The target is the bacterial aromatic compound degradation protein PaaI.

Target sequence: MTDTAATEMIHGLVPLSVTLGITADAAGPDEVVLSLDWAESLTTGGGVLHGGIVMALADTSGAVCAFLNLPEGAGGTTTIESKTNFFAATRSGTVKAHSRPLHVGRRVIVVETEIRGDNGKLAAKTIQSQAVL

Starting antibody Fv, numbered sequentially along each chain: VH: EVQLVQSGAEVKKPGESLKISCKGSGYKFYAARIGWVRQMPGKGLEWMGLIFIFLSKTEYSPSFQGQVTISADKSITTAYLQWSSLKASDTAMYYCARAVGMLNFVLDSWGQGTLVTVSS VL: DIVMTQTPLSSPVTLGQPASISCRSSQSLEILNGGSALSWLQQRPGQPPRLLIYEASNRFSGVPDRFSGSGAGTDFTLKISRVEAEDVGVYYCMQDKVVPLTFGGGTKVEIK

All structures and binding effects here are computed predictions, not experimental measurements.

## Variant 1: VH M102Y + F105K

Q: True or false: VH M102Y + F105K would cost the starting design, our first reference, some binding.

A: True, the predicted loss is large. In CDR-H3, Met102 nestles against target Leu13, Ala63, Val64 and Phe67, while Phe105 covers target Ala74 and Gly75. The variant cannot be placed reliably. Tyrosine may crowd the hydrophobic pocket and lysine may suit its uncharged surroundings poorly, but their effects are not separated.

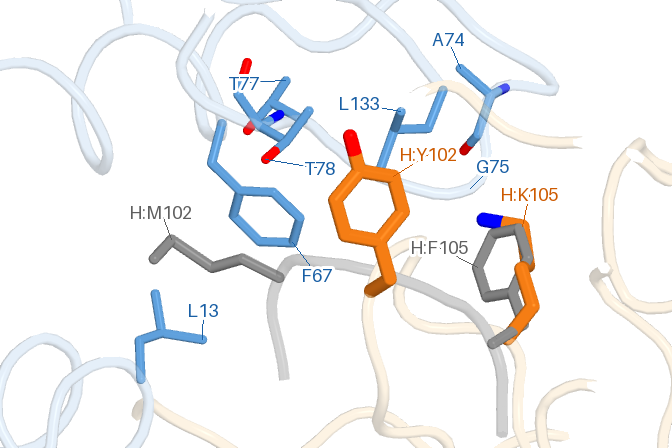
VH M102Y + F105K overlaid on the reference pose near target Leu13, Phe67 and Gly75, with old side chains gray, new ones orange and target residues blue. In every panel, a dashed line is a polar contact in that particular model; only those that persist from model to model count as bonds in the text.

## Variant 2: VH M102N

Q: What would you expect VH M102N alone to do to binding?

A: Weaken it greatly, the prediction says, leaving no dependable binding mode. Asparagine could in principle keep methionine's backbone hydrogen bond to target Thr77, but its side chain is short and polar. The pocket probably needs methionine's flexible, nonpolar reach.

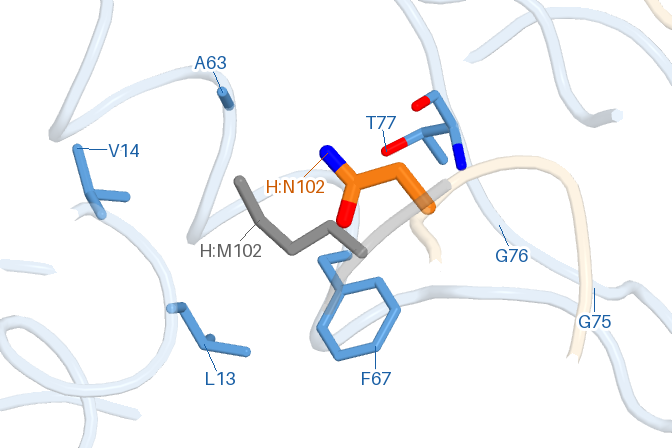
VH M102N overlaid on the reference pose among target Leu13, Ala63, Phe67 and Thr77.

## Variant 3: VH R33T + F105Y

Q: With VH R33T + F105Y, is binding tightened or loosened?

A: Loosened sharply, as modelled. Arg33 in CDR-H1 lies against target Phe67 and hydrogen-bonds to the backbone of target Gly75. Threonine is probably too short to do both, and tyrosine adds a hydroxyl to the ring at VH 105. Without a trustworthy structure, neither can be singled out.

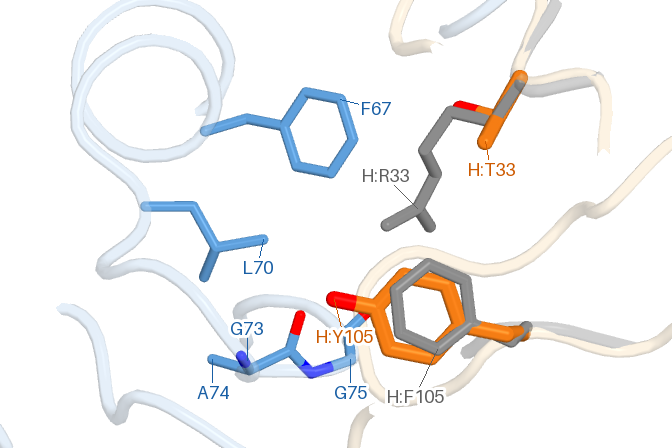
VH R33T + F105Y overlaid on the reference pose beside target Phe67, Ala74 and Gly75.

## Variant 4: VH F54Y

Q: How does VH F54Y fare against the reference?

A: It is predicted to fare better. The CDR-H2 ring keeps its contacts with target Ala5, Ala6, Met9 and Ala27 and adds a hydrogen bond to the Ala27 backbone, presumably through its hydroxyl. The backbones of VH Phe29 and Tyr30 also gain hydrogen bonds to target Glu8. Extra polar anchoring with packing intact likely explains the gain. This variant becomes the reference.

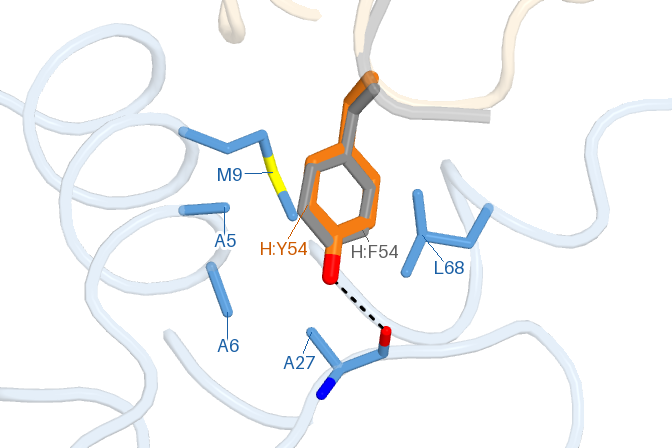
VH F54Y with target Ala5, Ala6, Met9 and Ala27.

## Variant 5: VH L55E + G101S

Q: True or false: VH L55E + G101S would cost the antibody some binding.

A: True, computed binding falls steeply, and the pose becomes uncertain. VH Leu55 rests on target Leu68, a nonpolar partner unlikely to welcome glutamate. VH Gly101 only grazes target Leu13 and Phe67, but there may be little room for a side chain there. Either mutation could be responsible.

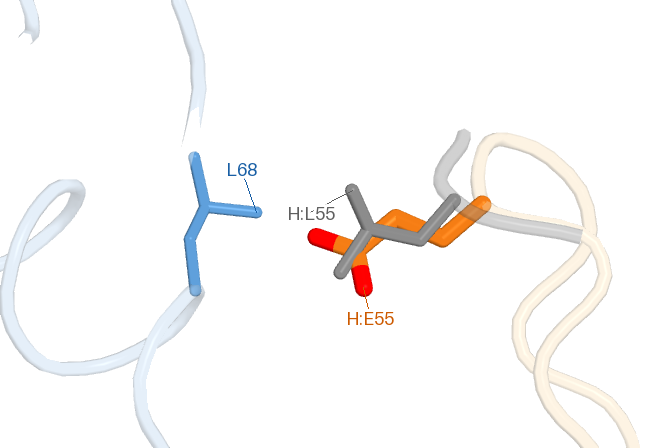
VH L55E next to target Leu68.

## Variant 6: VH F29Y + Y30K

Q: What, if anything, should VH F29Y + Y30K do to binding strength?

A: It is expected to weaken it. VH Lys30 forms a salt bridge with target Glu8 but gives up tyrosine's contacts with target Ala5 and Met9. The backbone hydrogen bonds from VH 29 and 30 to Glu8 disappear, and VH Lys28 loses its packing against target Glu8 and Gly12. The salt bridge and a new contact between VH Tyr27 and target His11 apparently cannot repay these losses.

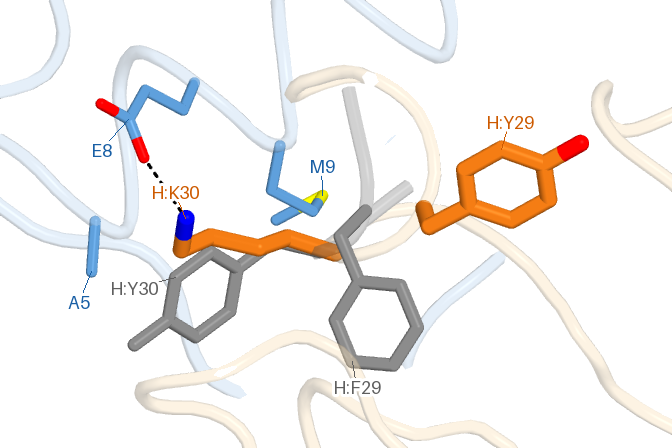
VH F29Y + Y30K beside target Ala5, Glu8 and Met9.

## Variant 7: VH R33M + G101L

Q: Does VH R33M + G101L tighten or loosen binding?

A: It loosens predicted binding a great deal, and no convincing complex emerges. Methionine's side chain cannot replace arginine's hydrogen bond to target Gly75, and leucine may collide with target Leu13 or Phe67. Both VH positions have appeared in earlier large losses, though never mutated alone.

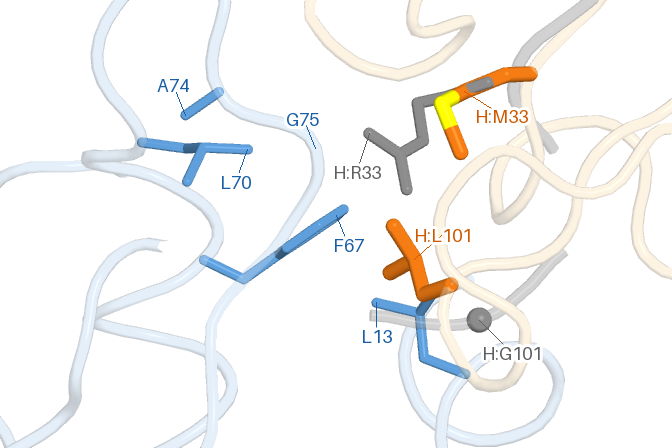
VH R33M + G101L overlaid on the reference pose near target Leu13, Phe67 and Gly75.

## Variant 8: VH Y30L + VL G34L

Q: How does VH Y30L + VL G34L compare with the reference?

A: It fares better in the prediction. VH Leu30 keeps the contacts with target Ala5, Glu8 and Met9 and the backbone hydrogen bond to Glu8, so this helix seems to need nonpolar surface more than a ring. In CDR-L1, Leu34 brushes target Leu133, where VL Ile31 takes over from VL Leu32. These modest shifts do not reveal which mutation helps. Both enter the reference.

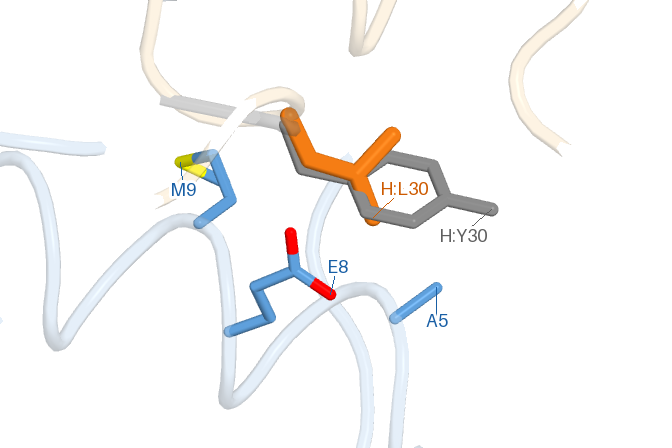
VH Y30L with target Ala5, Glu8 and Met9.

## Variant 9: VH F29I + L103V

Q: True or false: VH F29I + L103V would give up some binding.

A: True, modelled binding drops. VH Val103 settles against target Leu133, where leucine made only light contact, but VH 29 and 30 lose their backbone hydrogen bonds to target Glu8. The same bonds vanish in variant 6, suggesting that VH Phe29 holds CDR-H1 in shape, although both variants carry another mutation.

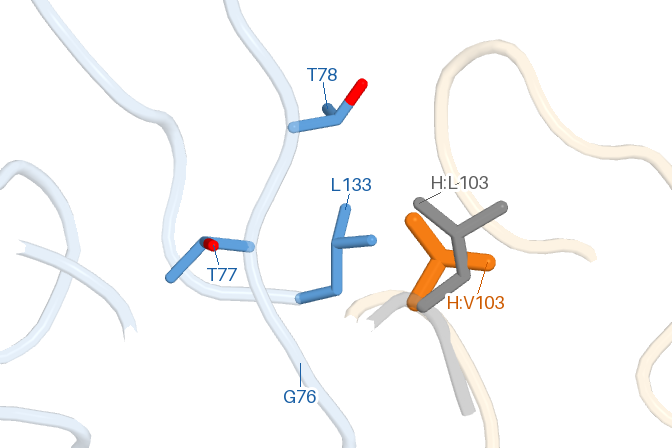
VH L103V near target Gly76, Thr77, Thr78 and Leu133.

## Variant 10: VH A31D

Q: What effect on binding would you expect from VH A31D?

A: A severe weakening is predicted. VH Ala31 tucks its methyl group against target Met9, Gly12 and Leu13. With aspartate the antibody finds no reliable fit, probably because a larger, charged group is forced into a tight, nonpolar spot on the helix.

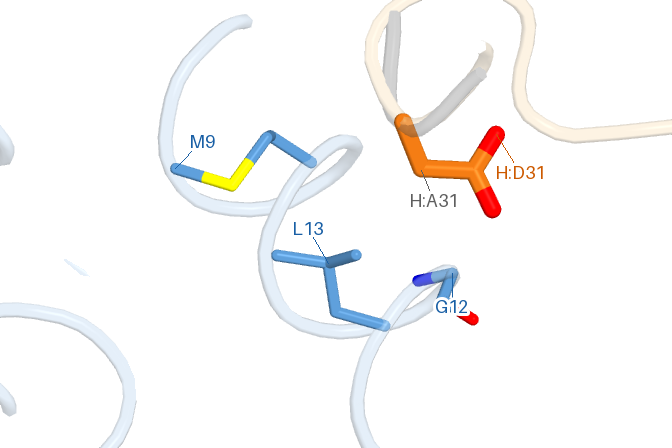
VH A31D with target Met9, Gly12 and Leu13.

## Variant 11: VH F105L + VL I31L

Q: With VH F105L + VL I31L, is binding tighter or looser?

A: Tighter, by the look of the model. VH Leu105 keeps target Gly75 but lets go of Ala74, and VL Leu31 stays on target Leu133. Around them, VH Leu103 and VL Leu34 now press against target Thr78, and VL Leu32 returns to Leu133. The pair may let CDR-H3 and CDR-L1 sit more snugly, and both mutations join the reference.

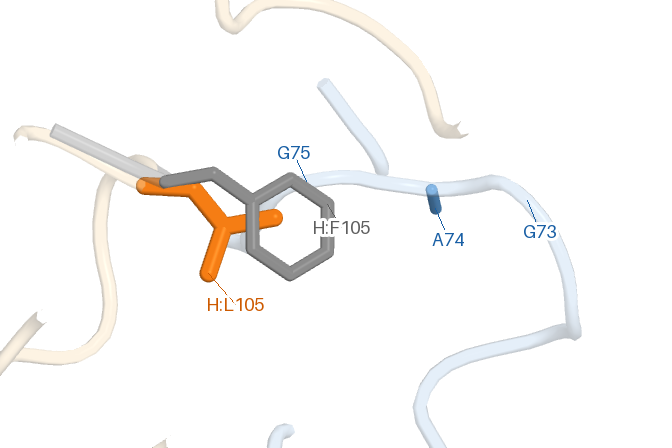
VH F105L beside target Gly73, Ala74 and Gly75.

## Variant 12: VH L103H

Q: Briefly, how does VH L103H fare against the reference?

A: About equally, as computed. Histidine trades leucine's contact with target Thr78 for a hydrogen bond to the backbone of target Thr77, while VL Asn33 gains one to Thr78. The polar gains seem to balance the lost packing, and the reference keeps leucine.

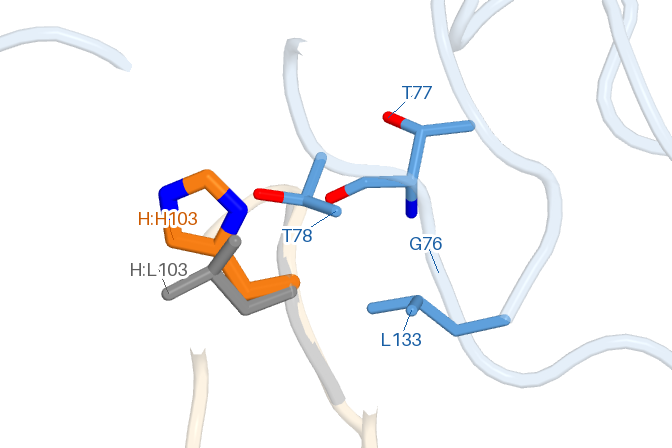
VH L103H with target Gly76, Thr77, Thr78 and Leu133.

## Variant 13: VH L103V

Q: True or false: VH L103V on its own would cost some binding.

A: False; predicted binding is retained, and the reference stands. The shorter valine loses target Thr78 and merely skims Gly75 to Thr77 and Leu133, so that packing appears dispensable. This points to VH F29I as the likelier cause of the loss in variant 9, though the reference has changed since then.

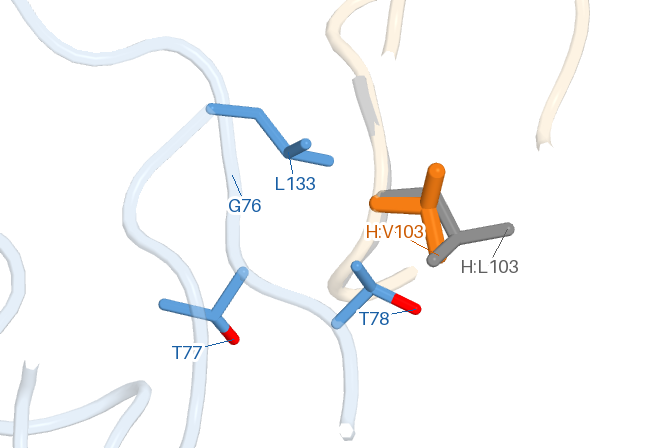
VH L103V beside target Gly76, Thr77, Thr78 and Leu133.

## Variant 14: VH L103H + VL L34I

Q: What, if anything, would VH L103H + VL L34I do to binding?

A: Next to nothing, the prediction suggests. VH His103 again hydrogen-bonds to the backbone of target Thr77, and VL Ile34 preserves the contact with target Thr78, while VL Leu32 slips off target Leu133. This region appears forgiving. Neither mutation is carried forward.

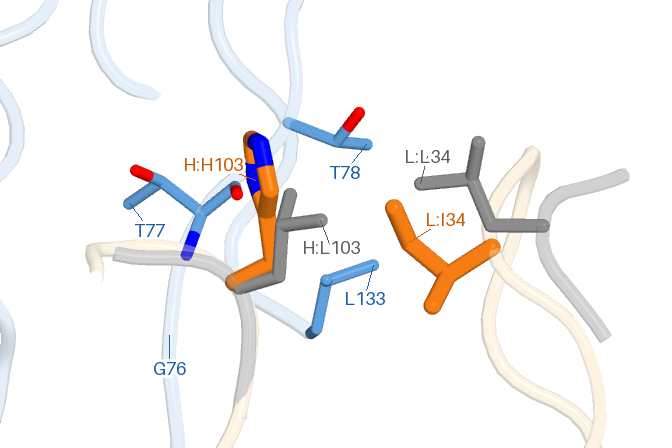
VH L103H + VL L34I near target Thr77, Thr78 and Leu133.

## What the target wants

The best design overall is variant 11, carrying VH Y30L + F54Y + F105L and VL I31L + G34L. It is predicted to bind far better than the start.

Final sequence: VH: EVQLVQSGAEVKKPGESLKISCKGSGYKFLAARIGWVRQMPGKGLEWMGLIFIYLSKTEYSPSFQGQVTISADKSITTAYLQWSSLKASDTAMYYCARAVGMLNLVLDSWGQGTLVTVSS VL: DIVMTQTPLSSPVTLGQPASISCRSSQSLELLNLGSALSWLQQRPGQPPRLLIYEASNRFSGVPDRFSGSGAGTDFTLKISRVEAEDVGVYYCMQDKVVPLTFGGGTKVEIK

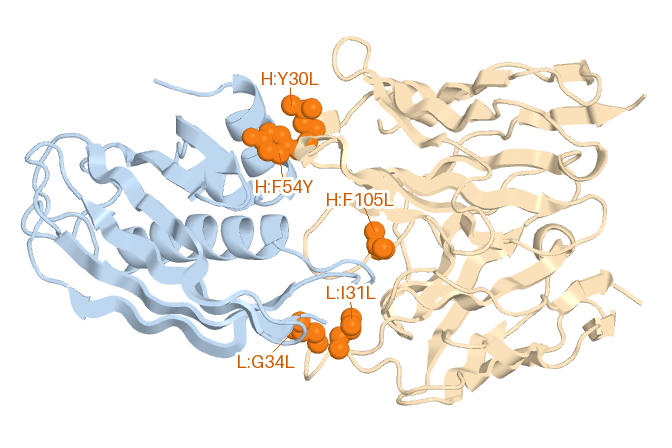
The whole final complex, with the target pale blue, the antibody pale orange and side chains that differ from the start as orange spheres.

The predictions favor a closely fitted nonpolar core. The clearest requirements are methionine at VH 102, in the pocket of target Leu13, Ala63, Val64 and Phe67, and a small alanine at VH 31, against target Met9, Gly12 and Leu13. Asparagine at the former or aspartate at the latter is enough for a large predicted loss. VH Phe52 and Leu55 extend the nonpolar surface over target Phe67 and Leu68.

Around this core, the predictions favor hydrogen bonds that leave packing intact. Tyrosine at VH 54, reaching the target Ala27 backbone, is the only gain traced to a single mutation. VH Arg33, Lys57 and Glu59 and VL Lys97 and Val99 bond to the backbone of the target loop from Leu70 to Gly75. Paired mutations suggest keeping VH Phe29, Arg33 and Gly101 and avoiding charge at VH 30, 55 and 105, even where a salt bridge can form.

The best model has leucines at VH 30 on the target's first helix, at VH 105 on target Gly75, and at VL 31 and 34 by target Leu133 and Thr78. VH 103 offers the most evident freedom, with leucine, valine and histidine predicted to serve about equally.